# Designing a minibinder against a hemerythrin-like protein

A binder that covers a mixed protein surface has to bury the nonpolar side chains without stranding the polar groups between them. The site here, on a hemerythrin-like domain-containing protein from a Gammaproteobacteria bacterium, poses that problem across a loop and neighbouring helices, where proline, phenylalanine, valine and methionines lie among glutamines, threonine and tyrosine.

Target sequence: MSKYELPVLSASDMPRVAFESMNDTHFEELELINKLGASLLEGLQDKHFYDDISDKLSLWVEHTREHFANENQLMENCSFPALAVHSGEHQRVIEQLEKIQAQWLDQHQVEPLAEYVFNDWVAWFDQHVNTMDMMTAQYLSQVFPESET

Starting binder, 93 residues: MEVKEGFELLKERVEGDELLSEVLEELYEIVEIDDVEEAKEKVEEVKEKIKEIEEKEERLLFNMLAEYVKLYLDGFSEEVLAEVLKGIAEHFQ

Predicted complex (target, then binder):
């Protein structure tokens, strides 16, 4: 039995917030992280998946940068009172992702990357969305009514 | 900035509002409680008082503070809670 199981994060376990565009972005991240997880499980057994891991990791890191930049911009646009704390946490995680990506590219060690993706990031994401994102989304929903499509 | 200084700053900024001052004082007392489970139970009691705050934005900010107190009790750094206190205090300037 693999010590890592797919999905990395199931859609039914993903926390939702009061601002729908943030939920949309979080679901996109869910799709990317689950594809990366699948490549990591293959890479535990077969180094021919290492290029695929690198590609999927790059897509996920790039999406996360854009995800956080968009949330930071929303907070800036409404002068959100806890912007510094929330954006600071985004910066901390981006630096962490960049470090993990650099370590992967340098060492090609699947296990440390899988441990981060399946355990550390999932725990962080759940807590972050249920705390900082929840409060930000509640504030945004009062200031920026979601547009009807 | 230390958590104590953050609470003192916010207490000054809400001076004159009895409910906000009461909520803030109770949260300040809670961060000193050694038993994390007891402290978290008291946070939930304070959250019931926060529902009584009539101004919606103030209610949201104090709910946010209560959640960050719980994160602090779970081991998040003192600096995180202190920055949240500072950010909320700037709202009341």
């Amino acid at each position: 039995m693999s010590k890592y199981e797919l999905p990395v994060l199931s859609a039914s376990d993903m926390p939702r917030v009061a601002f729908e565009s943030m939920n949309d972005t979080h679901f996109e991240e869910l799709e990317l992280i689950n594809k990366l997880g699948a490549s990591l499980l293959e890479g535990l057994q077969d180094k021919h998946f290492y290029d695929d891991i690198s590609d999927k990791l790059s897509l996920w890191v790039e999406h996360t940068r854009e995800h956080f930049a968009n949330e930071n911009q929303l907070m800036e646009n409404c002068s959100f009172p806890a912007l510094a704390v929330h954006s600071g946490e985004h910066q901390r995680v981006i630096e962490q992702l960049e470090k993990i990506q650099a370590q992967w590219l340098d060492q090609h060690q699947v296990e440390p990357l899988a441990e981060y993706v399946f355990n550390d990031w999932v725990a962080w994401f759940d807590q972050h969305v249920n705390t900082m994102d929840m409060m930000t989304a509640q504030y945004l929903s009062q200031v920026f009514p979601e547009s009807e499509t | 900035m230390e958590v104590k200084e953050g609470f003192e700053l916010l207490k000054e900024r809400v001076e004159g509002d009895e409910l906000l001052s009461e909520v803030l004082e109770e949260l300040y007392e809670i961060v000193e409680i050694d038993d994390v489970e007891e402290a978290k139970e008291k946070v939930e009691e304070v959250k019931e008082k926060i529902k009584e705050i009539e101004e919606k934005e103030e209610r949201l900010l104090f709910n946010m503070l209560a959640e960050y107190v719980k994160l602090y009790l779970d081991g998040f750094s003192e600096e995180v809670l202190a920055e949240v206190l500072k950010g909320i205090a700037e709202h009341f300037q």

The binder initially presents helix 4 (L60, L61, M64, L71), loop residue F76 and helix 5 (V80, E83, H91). Each step edits the best binder so far, the incumbent, and is compared with it. All structures and binding effects are computed estimates that only experiments could confirm.

## 1. F76H

F76H is expected to make little difference. In the binder's loop, F76 rests against target Q127. Histidine keeps a flat ring but is smaller and more polar, and the variant has no reliable docked position, so its contacts cannot be interpreted. The starting design remains the incumbent.

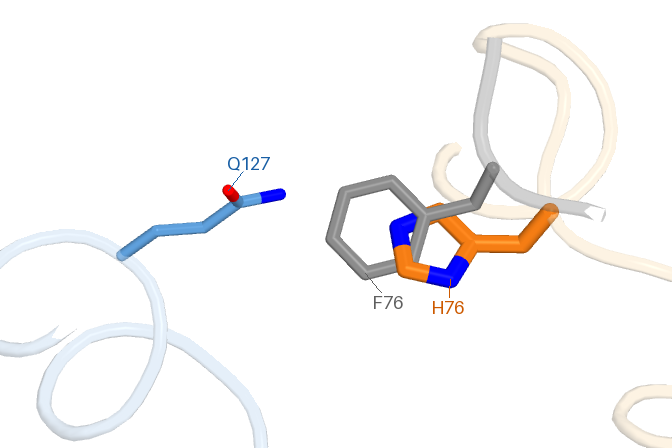
F76H near target Q127, with the old side chain in gray, the new one in orange and target residues in blue. Dashes in these pictures mark polar contacts in a single prediction; the text goes by what most predictions agree on, which may be fewer bonds.

## 2. E83W

E83W, in helix 5, is expected to hurt. The glutamate lies against target V85, whereas the tryptophan variant cannot be placed with confidence. A large, rigid indole may fit poorly where a flexible side chain can bend toward water. E83 stays.

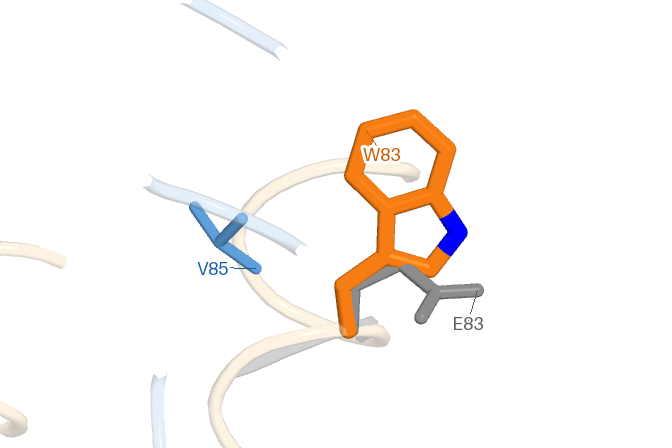
E83W beside target V85, with the variant laid onto the earlier design's pose.

## 3. I88P

With I88P, the expected effect is to hurt binding. I88 only grazes target P81, and the variant's placement is uncertain. Proline lacks a backbone NH and restricts the chain, so it plausibly distorts helix 5. The edit is dropped.

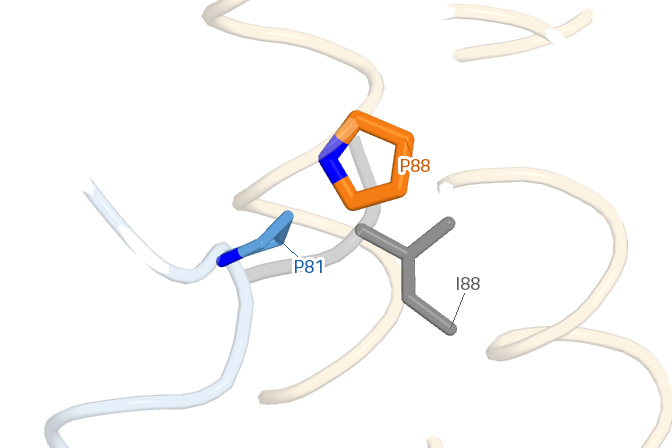
I88P and target P81.

## 4. E67V

E67V is expected to help greatly. The glutamate in helix 4 has no steady partner on the target, but valine meets T131 and M135, and binder L71 gains contact with target M132. The likely reason is that a small hydrocarbon side chain suits the methionine and the threonine's methyl group, where a carboxylate would be costly to remove from water. This variant becomes the incumbent.

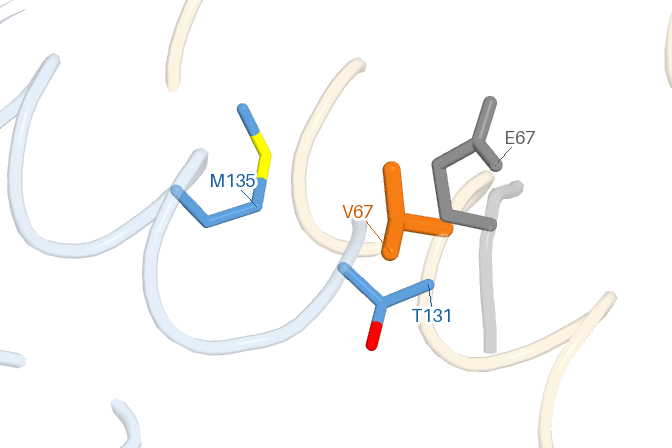
E67V with target T131 and M135.

## 5. H91K

H91K, near the end of helix 5, is expected to help. In the incumbent, H91 no longer holds a steady target contact. Lysine lies along target P81 and hydrogen bonds to the backbone of S79 and to Y139. Its build seems well matched to this spot, with a hydrocarbon stem for the proline ring and an amino tip for the oxygens. K91 is carried forward alongside V67.

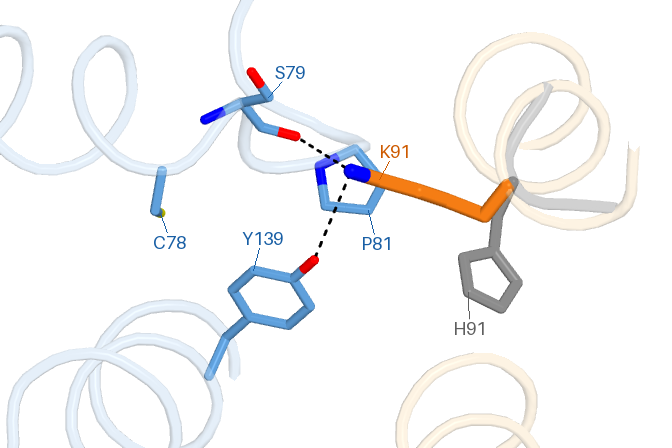
H91K with target C78, S79, P81 and Y139.

## 6. K56L

Changing helix 4 with K56L is expected to hurt. Both side chains touch target Q142. Nearby, binder L60 trades target Q138 and Y139 for Q142, while binder E83 picks up target A84. Leucine may be a poor companion for a polar glutamine, or the shift at L60 may be the cost. The incumbent keeps K56.

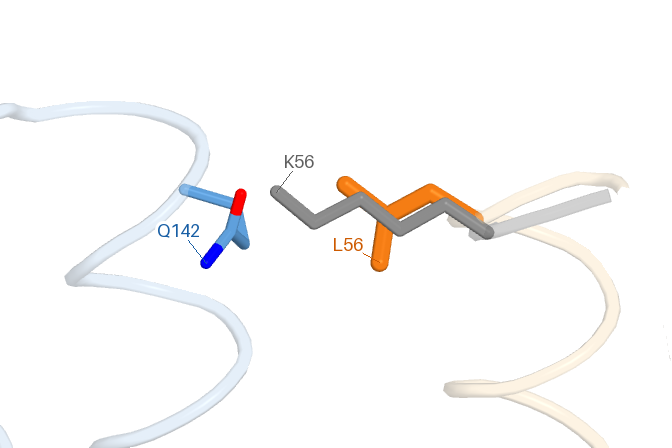
K56L beside target Q142.

## 7. K91Y

K91Y is expected to hurt badly. The variant has no dependable pose to replace the one in which lysine links target S79, P81 and Y139. Tyrosine can donate a hydrogen bond, but its stiff ring probably cannot follow the same path at the end of helix 5. Lysine is retained.

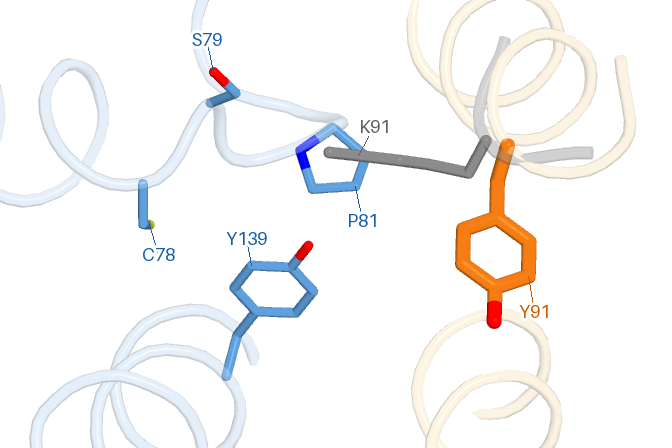
K91Y, laid onto the earlier design's pose, with target C78, S79, P81 and Y139.

## 8. L60M/Y68F

Together, the helix 4 edits L60M/Y68F are expected to hurt considerably. M60 keeps leucine's contacts with target Q138 and Y139 and adds Q142, while F68 meets the same A82, V85 and M132 as the tyrosine. These contacts do not explain the result. Either the lost hydroxyl or methionine's greater flexibility could matter, and neither edit is kept.

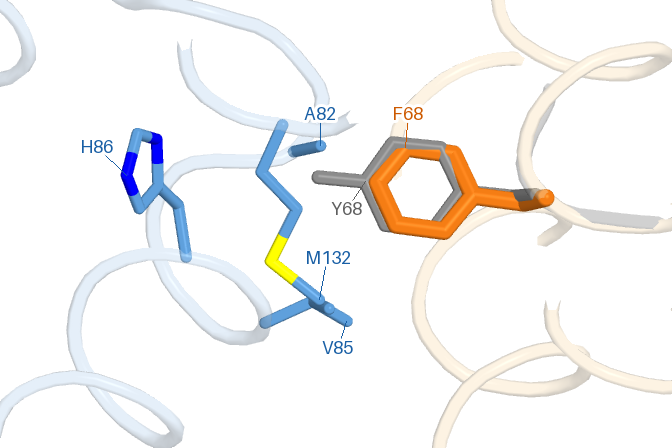
Y68F with target A82, V85, H86 and M132.

## 9. V84E/K91R

V84E/K91R, both in helix 5, is expected to hurt severely. No trustworthy binding position emerges. Glutamate puts a charge where valine touches target V85, and arginine replaces the compact tip that bonds to target S79 and Y139 with a broad, planar group. Either could be responsible, and the incumbent stands.

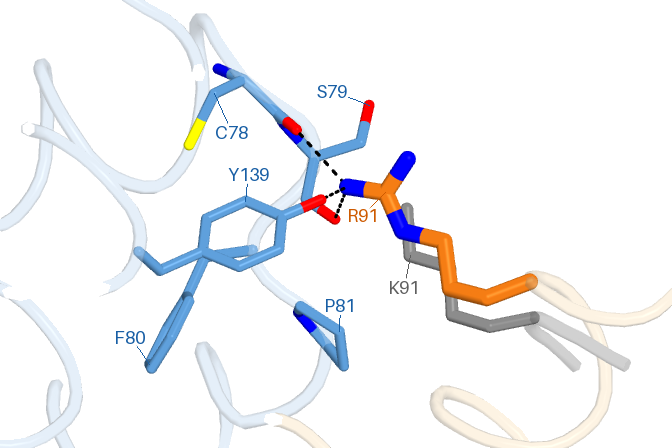
K91R with target C78, S79, F80, P81 and Y139.

## 10. L61Q/L71I

The pair L61Q/L71I is expected to hurt a great deal. In the incumbent's helix 4, L61 covers target P81, and L71 spans Q127, T131 and M132. The variant does not settle convincingly on the target. One edit adds polarity beside a proline and the other reshapes a nonpolar contact, but this step cannot separate their effects. Both are discarded.

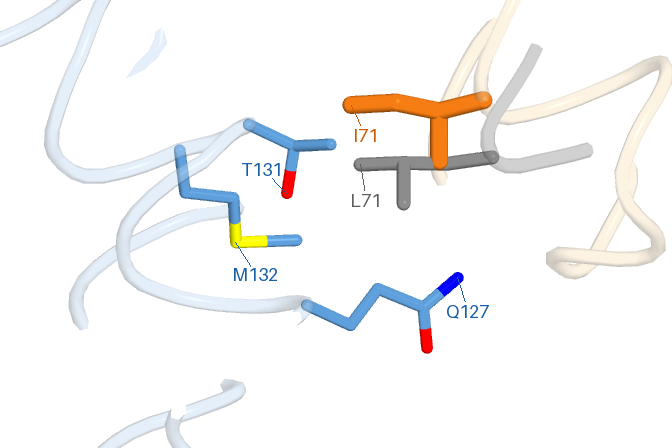
L71I, from the double edit, with target Q127, T131 and M132.

## 11. K56D/L71A

K56D/L71A, also in helix 4, is expected to hurt heavily. D56 hardly reaches target Q142, and A71 only brushes T131, giving up Q127 and M132. Binder L61 loses target P81, and binder Y68 and V84 lose V85. New contacts, including a hydrogen bond from binder E57 to target Y139, evidently do not compensate. Shortening both side chains may unseat the helix, though the blame cannot be divided. The incumbent is unchanged.

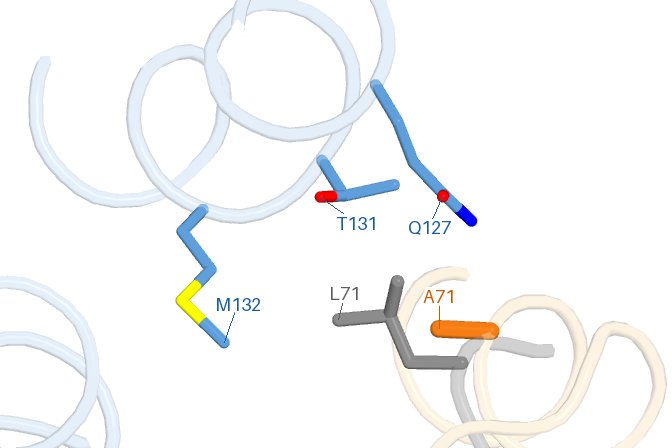
L71A with target Q127, T131 and M132.

## 12. Y68K/L71V

For Y68K/L71V, the expectation is that the edits hurt greatly. The variant's position on the target is unresolved. Lysine brings charge to where the helix 4 tyrosine covers target A82, V85 and M132, and valine is shorter than the leucine it replaces. Both plausibly compromise the cover over M132, and neither is adopted.

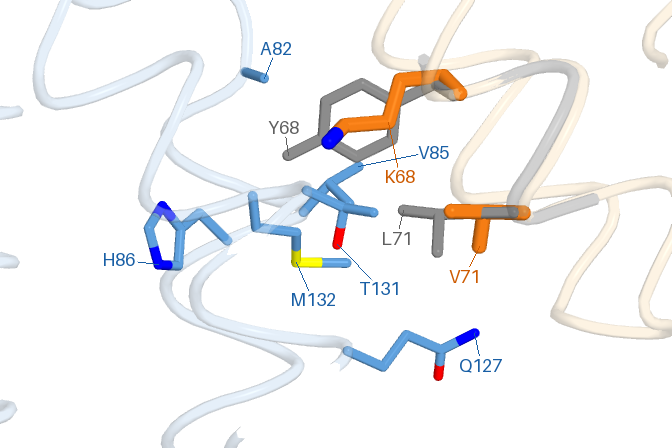
Y68K/L71V, laid onto the earlier design's pose, with target A82, V85, H86, Q127, T131 and M132.

## 13. L71I

L71I alone is expected to hurt badly. Isoleucine still touches target T131 and M132 but loses Q127. Since the two side chains are isomers, shape is the likely issue: branching next to the backbone changes the reach and suits a helix less well. This edit could account for much of the loss in step 10, without clearing L61Q. L71 stays.

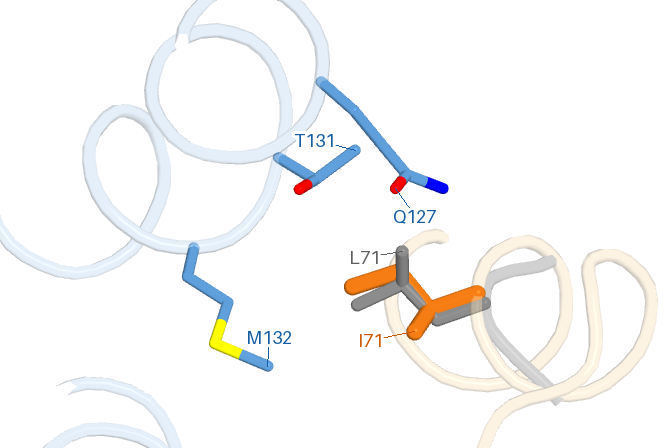
L71I with target Q127, T131 and M132.

## 14. V84F

In helix 5, V84F is expected to hurt markedly. Valine touches target V85, but phenylalanine meets P81 instead, and binder L61 and M64 both lose that proline. Binder L60 shifts from target Q138 to Q142, while binder E57 and L61 gain target Y139. The ring appears to displace helix 4 from its contacts on the target loop, so valine is retained.

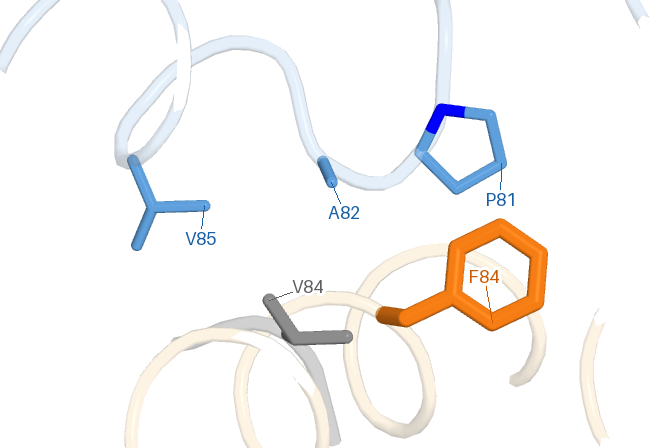
V84F with target P81, A82 and V85.

## 15. K56T

K56T is expected to leave binding about the same. Threonine keeps the contact with target Q142, and its helix 4 neighbour E57 gains a hydrogen bond to target Y139. Set beside step 6, this suggests that the position can do without a positive charge and tolerates a small polar group better than leucine. The incumbent still carries K56.

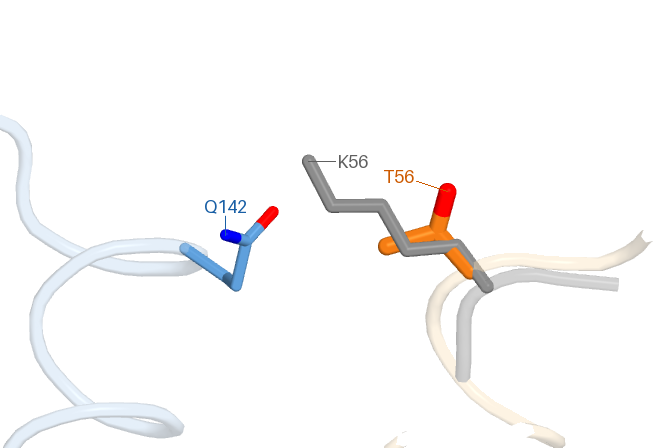
K56T beside target Q142.

## 16. L60W

L60W is expected to hurt. Leucine in helix 4 meets target Q138 and Y139. Tryptophan keeps Y139, leaves Q138 and extends to F80, P81 and M135, while binder M64 adds target A82. The broader nonpolar contact looks attractive and does not explain the loss, although the indole may be a strained fit. The edit is not kept.

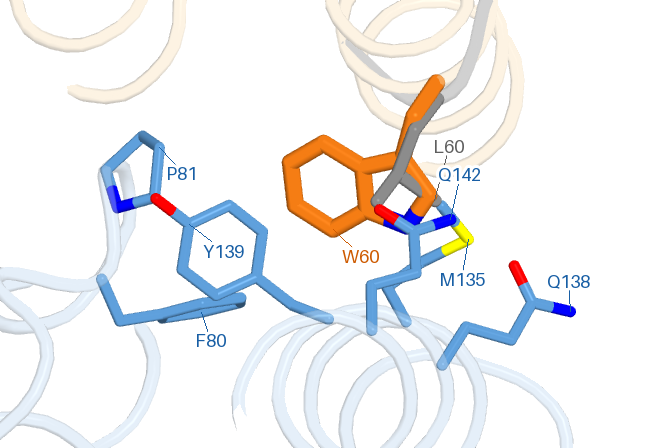
L60W with target F80, P81, M135, Q138, Y139 and Q142.

## 17. I88Y

Introducing I88Y into helix 5 is expected to hurt substantially. Tyrosine turns a glancing contact with target P81 into a full one, but binder M64 loses P81 and binder L71 loses target Q127 and M132. Binder E57 gains target Y139, and binder Y68 gains M135. As in step 14, a ring arriving at P81 seems to disturb helix 4. I88 remains.

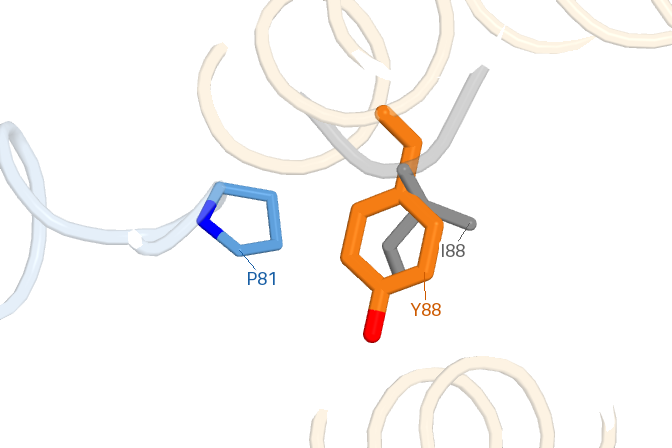
I88Y and target P81.

## 18. V69T/V80G

V69T/V80G is expected to help. Position 69 in helix 4 has no steady target contact with either side chain. In helix 5, G80 only skims target V85, which valine touches directly. Binder F76 now reaches V85, binder V84 adds target A82, and binder L60 adds Q142. Removing the side chain at 80 may let its neighbours settle closer, but an indirect effect of V69T cannot be excluded. Both edits enter the incumbent.

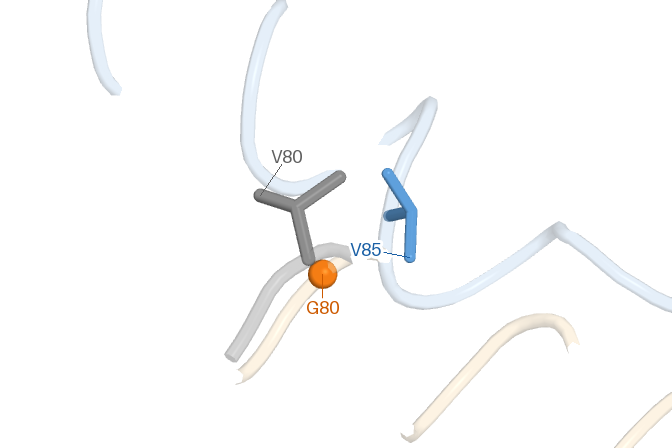
V80G beside target V85.

## The final design

The best design overall carries E67V/V69T/V80G/H91K. It has a confidently modelled interface and is expected to bind far better than the starting design.

Final binder: MEVKEGFELLKERVEGDELLSEVLEELYEIVEIDDVEEAKEKVEEVKEKIKEIEEKEERLLFNMLAVYTKLYLDGFSEEGLAEVLKGIAEKFQ

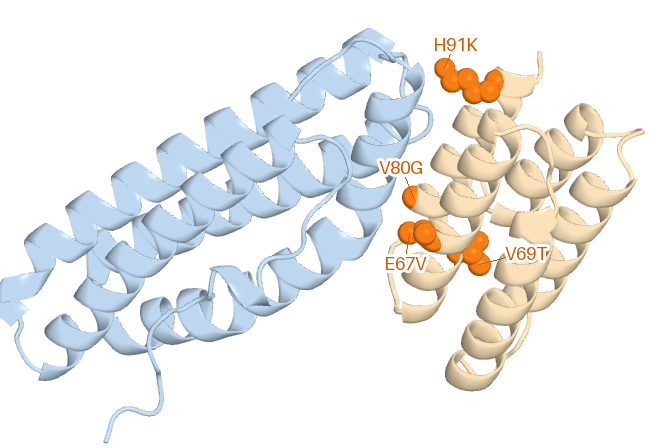
The final complex, with the target in pale blue, the binder in pale orange and side chains that differ from the start as orange spheres.

## What this target wants from a binder

The predictions favor a closely fitted, largely nonpolar face on helix 4. A small hydrophobic residue, V67, covers target T131 and M135, and position 71 needs leucine's particular shape against T131 and M132. Binder L61 and M64 cover target P81, with M64 also reaching F80 and M135. Binder Y68 spans target A82, V85 and M132, and L60 meets Q138, Y139 and Q142. The evidence for keeping L61 and Y68 comes only from paired edits, and M64 is untested.

Beside that face, binder F76 lies over target V85 and M132, and a compact V84 meets A82 and V85. Glycine at 80 is favored in combination with T69. At 91, the preference is for lysine, which can lie along target P81 while hydrogen bonding to the S79 backbone and Y139. Position 56 accepts lysine or threonine.

The predictions argue against large aromatic rings at binder positions 60, 83, 84, 88 and 91, proline at 88, leucine at 56, isoleucine at 71 and glutamate at 67. Extra contact from a bigger side chain is no reliable guide here, especially when it costs helix 4 its existing hold on target P81 or M132.